Researcher: The target is a bacterial STAS domain-containing protein: MQQGEAGRLQVVGDLSFQTVPQVWADSEAVFQKVPQLEIDLRDVSRSDSAGLALLVEWMRQARRAGKVIRFYNIPRQMLAIARVSSLDQILPLARD

The starting nanobody, numbered sequentially along its chain, is: AVQLQASGGGFVQPGGSLRLSCAASGFTFSSNGMGWFRQAPGKEREFVSYINSNDGTTYYADSVKGRFTISRDNSKNTVYLQMNSLRAEDTATYYCAKSLGNPLLFLLDDDAYWGQGTQVTVSS

Modeller: All structures and outcomes here are computed predictions, not measurements.

Researcher: Tell me what L104N in the binder's CDR3 does to affinity.

Modeller: It raises predicted affinity greatly. Leucine rests against target T19 and V23. Asparagine keeps the main-chain pairing with target V12 and adds side-chain hydrogen bonds to the backbone of V12 and D14, which probably explains the gain. Binder P103 also settles against the target's helix, while binder L100 loses its packing with target V30. This mutant becomes the template, the design carried forward.

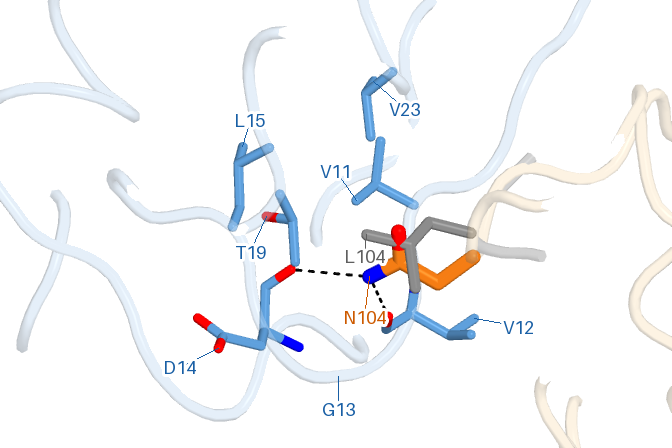
L104N beside target V12, D14, T19 and V23, with the old side chain gray, the new one orange and target residues blue. Here and below, any dashes link polar atoms that lie close in one sampled model; the text follows the consensus of the predictions, so the two can differ.

Researcher: If we swap in L105Q next door, does the binder hold on any differently?

Modeller: Yes, its predicted hold weakens. Leucine lies against target L9, V11, V23, D26 and S27. Glutamine bonds to the V23 backbone but keeps only L9 and V23 as partners, suggesting that an amide suits this largely hydrophobic patch poorly.

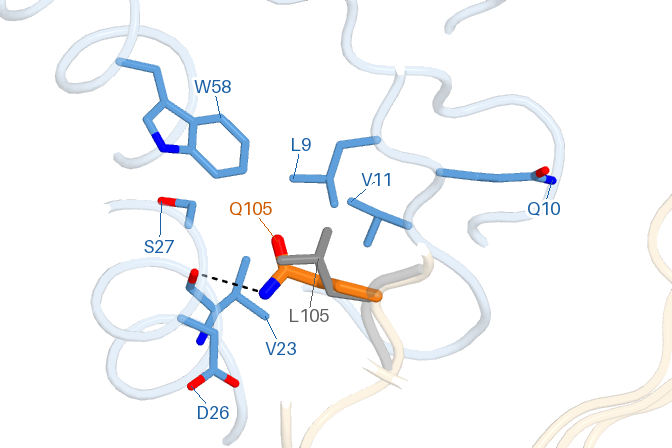
L105Q among target L9, V11 and V23.

Researcher: Any binding benefit from L105N?

Modeller: None. It's a large predicted liability. This mutant cannot be placed reliably on the target, so its contacts are unknown. A short polar side chain plausibly cannot replace leucine against target L9, V11 and V23.

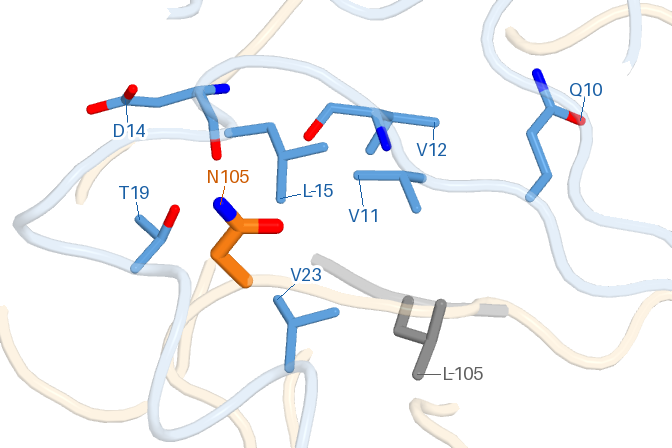
L105N laid onto the template's pose, with target V11, V12 and V23.

Researcher: Say what Y59R in CDR2 does to the interaction.

Modeller: It loosens the modelled interaction. Tyrosine leans on target G13 and D14, whereas arginine ends up near target R46. Lost packing and repulsion between positive charges may both contribute, and the template keeps Y59.

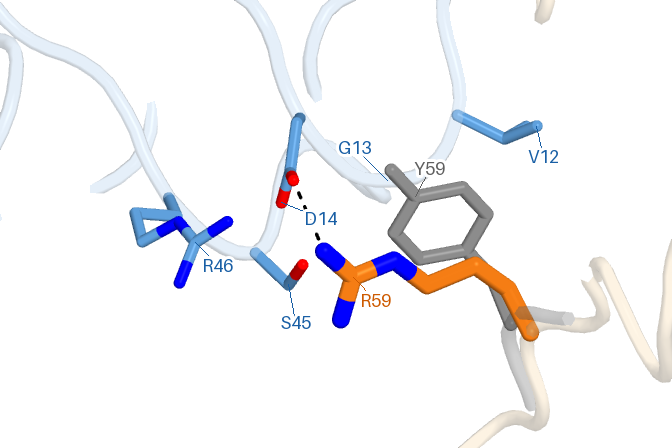
Y59R near target G13, D14 and R46.

Researcher: Is the L105F mutant a worse binder than the template?

Modeller: Yes, it's predicted to bind worse. Phenylalanine retains target L9, V11 and S27 and reaches Q10 and W58, but gives up V23 and D26. Shape seems to matter here as well as hydrophobicity. Binder L105 stays.

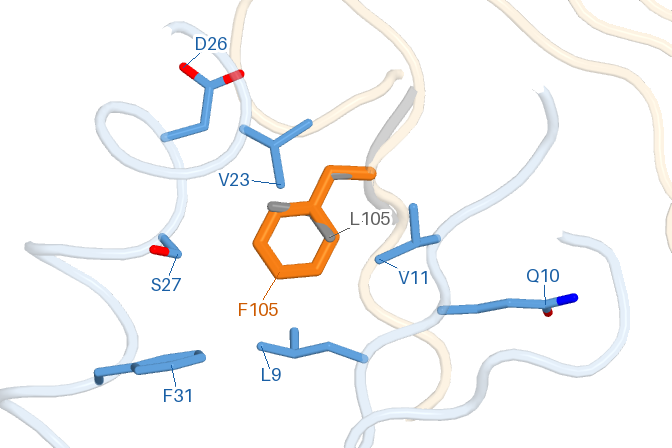
L105F among target L9, V11, V23 and S27.

Researcher: Is N102P in CDR3 a gain-of-affinity swap?

Modeller: No, it reduces computed affinity. Asparagine only grazes target D26, and proline sits against target Q22 instead. Those contacts don't explain the loss, though proline may constrain the loop unfavorably.

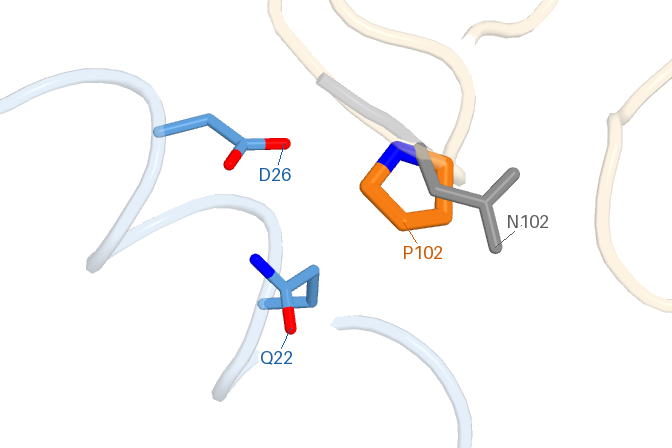
N102P near target Q22 and D26.

Researcher: What do Y50V in CDR2 and L107E in CDR3 together do to affinity?

Modeller: They leave predicted affinity about unchanged. Valine still meets target V12, and glutamate still lies along target L9 and V30, presumably using its methylene groups. Binder D109 trades its bond to the backbone of target R8 for a salt bridge with that residue, while binder N104 loses its bond to target D14. Neither swap is kept.

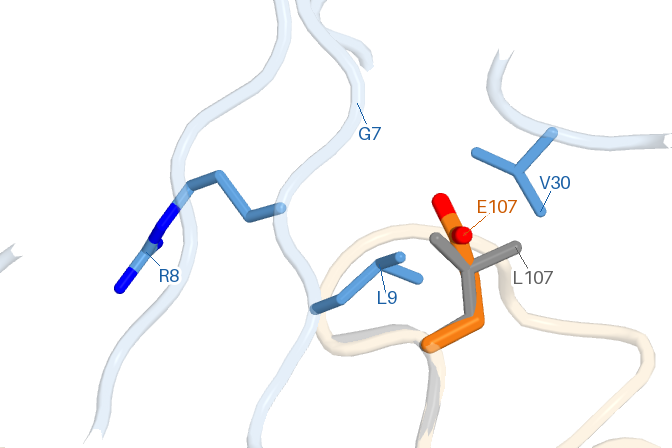
L107E beside target R8, L9 and V30.

Researcher: With L107G, does the binder hold on any differently?

Modeller: Yes, it's expected to hold less well. Leucine spans target L9 and V30, but glycine merely brushes R8 and L9. New contacts from binder L108 and D109 don't compensate. Since glutamate is tolerated in the double mutant, this position may mainly need a side chain with some reach.

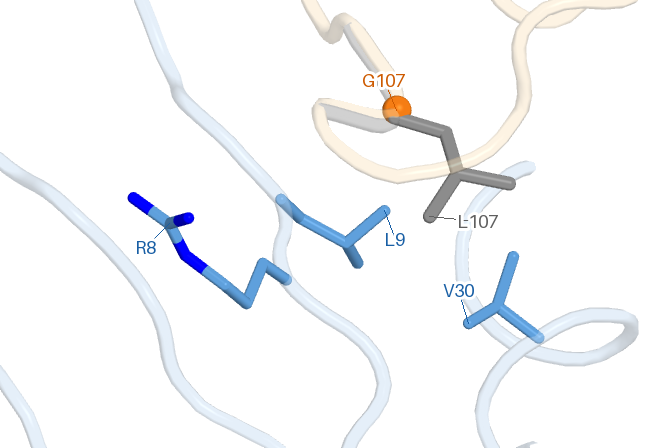
L107G beside target R8, L9 and V30.

Researcher: Any benefit from N102E with D110Y, both in CDR3?

Modeller: None. The pair is a predicted liability. Glutamate, like asparagine, hardly reaches target D26, and tyrosine exchanges aspartate's hydrogen bond to target Q3 for contact with M1. Binder P103 and N104 lose some packing too. Neither swap can be blamed alone.

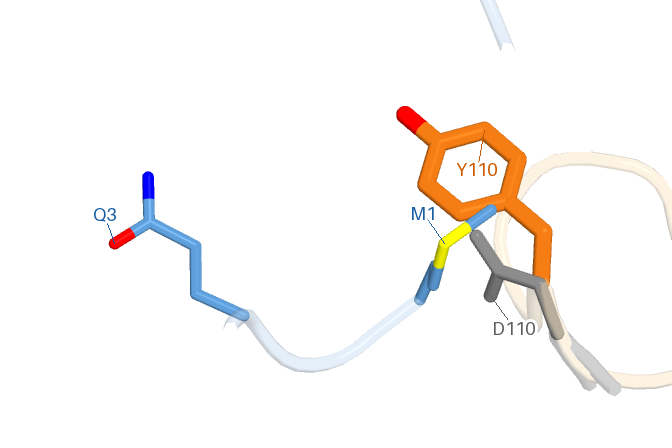
D110Y near target M1 and Q3.

Researcher: Say what D109N in CDR3 does to the interaction.

Modeller: It tightens the modelled interaction greatly. Aspartate already touches target R8 and bonds to its backbone. Asparagine keeps both contacts, touches target M1 and adds a hydrogen bond to the backbone of A6. Unlike a carboxylate, its amide can donate to backbone carbonyls, a likely advantage. The template now carries L104N and D109N.

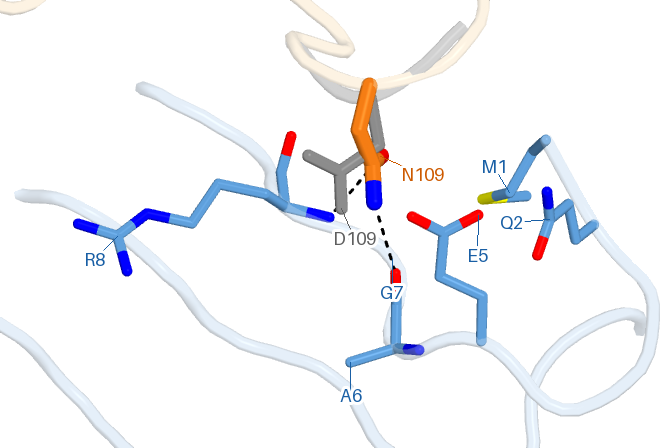
D109N beside target M1, A6, G7 and R8.

Researcher: Is the binder worse after N104I than this template?

Modeller: Yes, far worse in the prediction. Isoleucine preserves the main-chain pairing with target V12 and touches V11, V12 and D14. That packing apparently cannot replace asparagine's side-chain bonds to the target backbone.

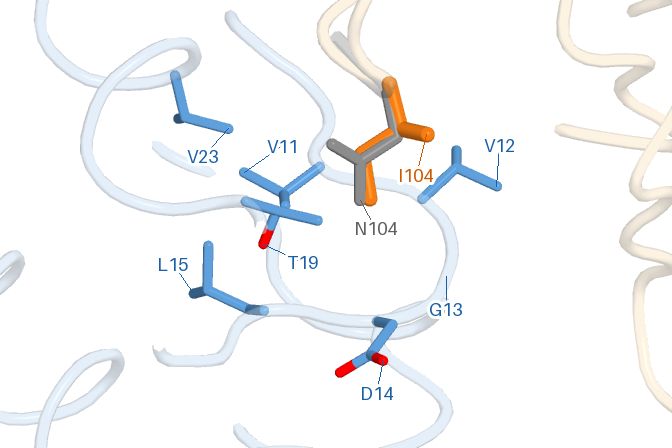
N104I beside target V11, V12 and D14.

Researcher: Is D110Y alone a gain-of-affinity swap?

Modeller: No, it sharply reduces predicted affinity. Both side chains touch target M1, and binder L107 now does too, so the contacts don't explain the drop. Losing the negative charge or adding bulk may matter.

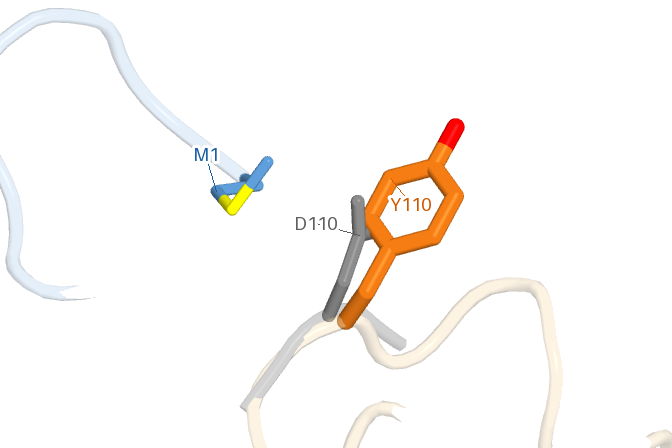
D110Y beside target M1.

Researcher: Tell me what N104F does to affinity.

Modeller: It lowers computed affinity. Phenylalanine keeps the main-chain bond to target V12 and reaches T19, while binder P103 loses target V23. Like leucine and isoleucine, it cannot make asparagine's side-chain hydrogen bonds, probably their shared weakness. Binder N104 stays.

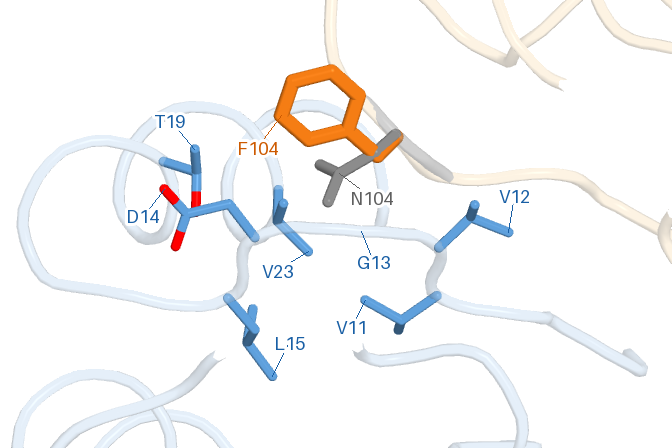
N104F near target V12, D14 and T19.

Researcher: If we swap in N102K and D110A, does the hold change?

Modeller: Yes, the predicted hold is far weaker. Position 102 goes from glancing contact to a backbone hydrogen bond with target D26, but alanine at 110 loses target M1 and finds no stable partner. The loss fits a preference for aspartate at 110, though this mutant cannot separate the swaps.

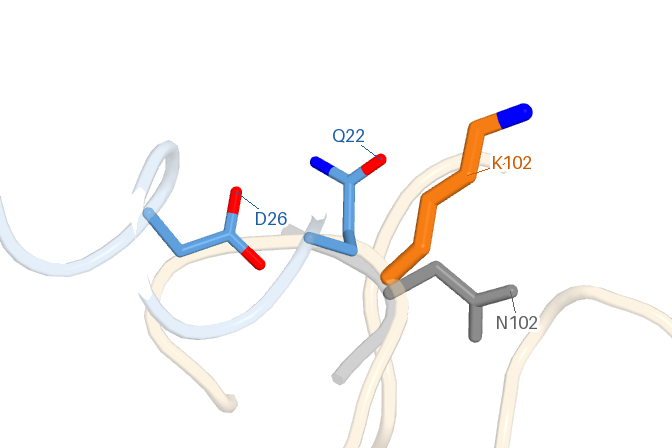
N102K near target Q22 and D26.

Researcher: Any benefit from D55G in CDR2 with N102S?

Modeller: Yes, a predicted benefit. Where asparagine skims target D26, serine hydrogen-bonds to it and nestles against Q22 and V23, bonding to their backbone. Binder Y59 gains a bond to target S45, although binder P103 and N104 shed some packing. Position 55 has no lasting target contact before or after. A small hydroxyl side chain may suit this helix, but neither swap is tested alone. Both enter the template.

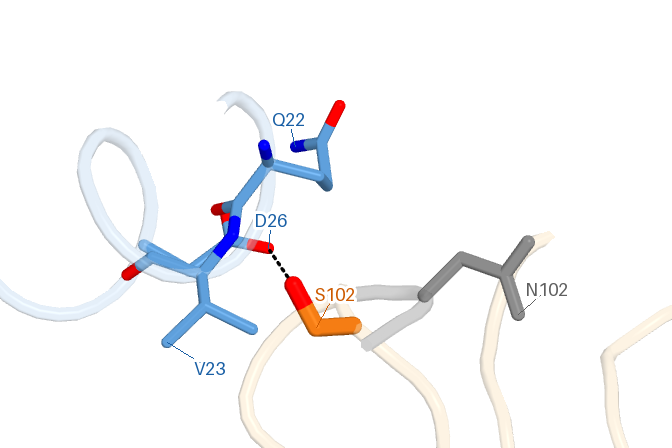
N102S beside target Q22, V23 and D26.

Researcher: Say what L100R in CDR3 does to the interaction.

Modeller: It loosens the modelled interaction greatly. Leucine lightly touches target L9, D26 and V30, and arginine is just as peripheral at D26, A29 and V30. Binder D110 loses target M1 while binder N104 regains packing with target V12. These small shifts don't account for so large a drop, and L100 stays.

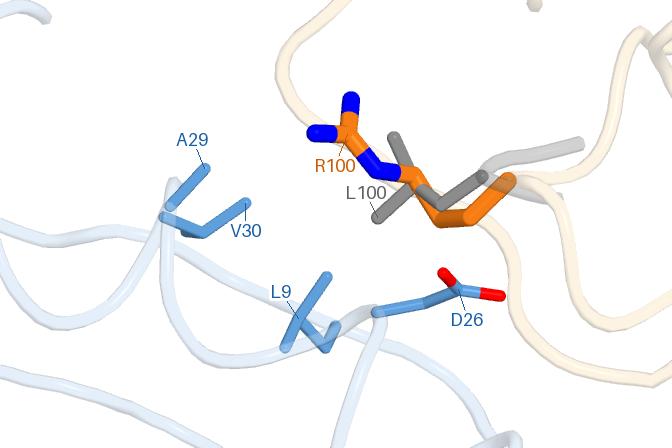
L100R near target L9, D26, A29 and V30.

Researcher: Which design is best overall?

Modeller: The one carrying D55G, N102S, L104N and D109N, predicted to bind far better than the start: AVQLQASGGGFVQPGGSLRLSCAASGFTFSSNGMGWFRQAPGKEREFVSYINSNGGTTYYADSVKGRFTISRDNSKNTVYLQMNSLRAEDTATYYCAKSLGSPNLFLLNDDAYWGQGTQVTVSS

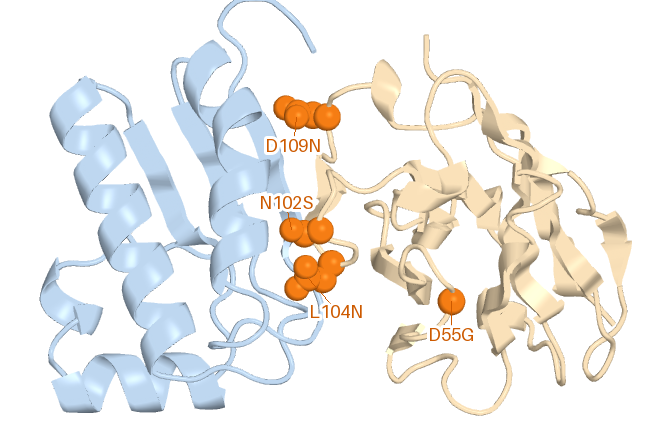
The final complex, with the target pale blue, the binder pale orange and side chains that differ from the start as orange spheres.

Researcher: What does this target want from a binder?

Modeller: The predictions favor a CDR3 that runs along the target's strand, with binder 104, 106 and 108 pairing main chain to main chain with target V12, Q10 and R8. They favor asparagine at both ends, 104 and 109, where amides bond to more target backbone.

Between those ends, they prefer leucine at 105 against target L9 and V23, and a side chain at 107 long enough to meet target L9 and V30. Serine at 102, favored together with glycine at 55, ties the loop to the target's helix. Outside CDR3, binder F47, Y50 and Y59 gather around target V12. The final model also has salt bridges from binder E44 to target R42 and from binder D110 to target K33.

In the binder, the predictions argue against hydrophobic residues at 104, amides or phenylalanine at 105, glycine at 107, proline at 102, arginine at 59 or 100, and tyrosine in place of D110.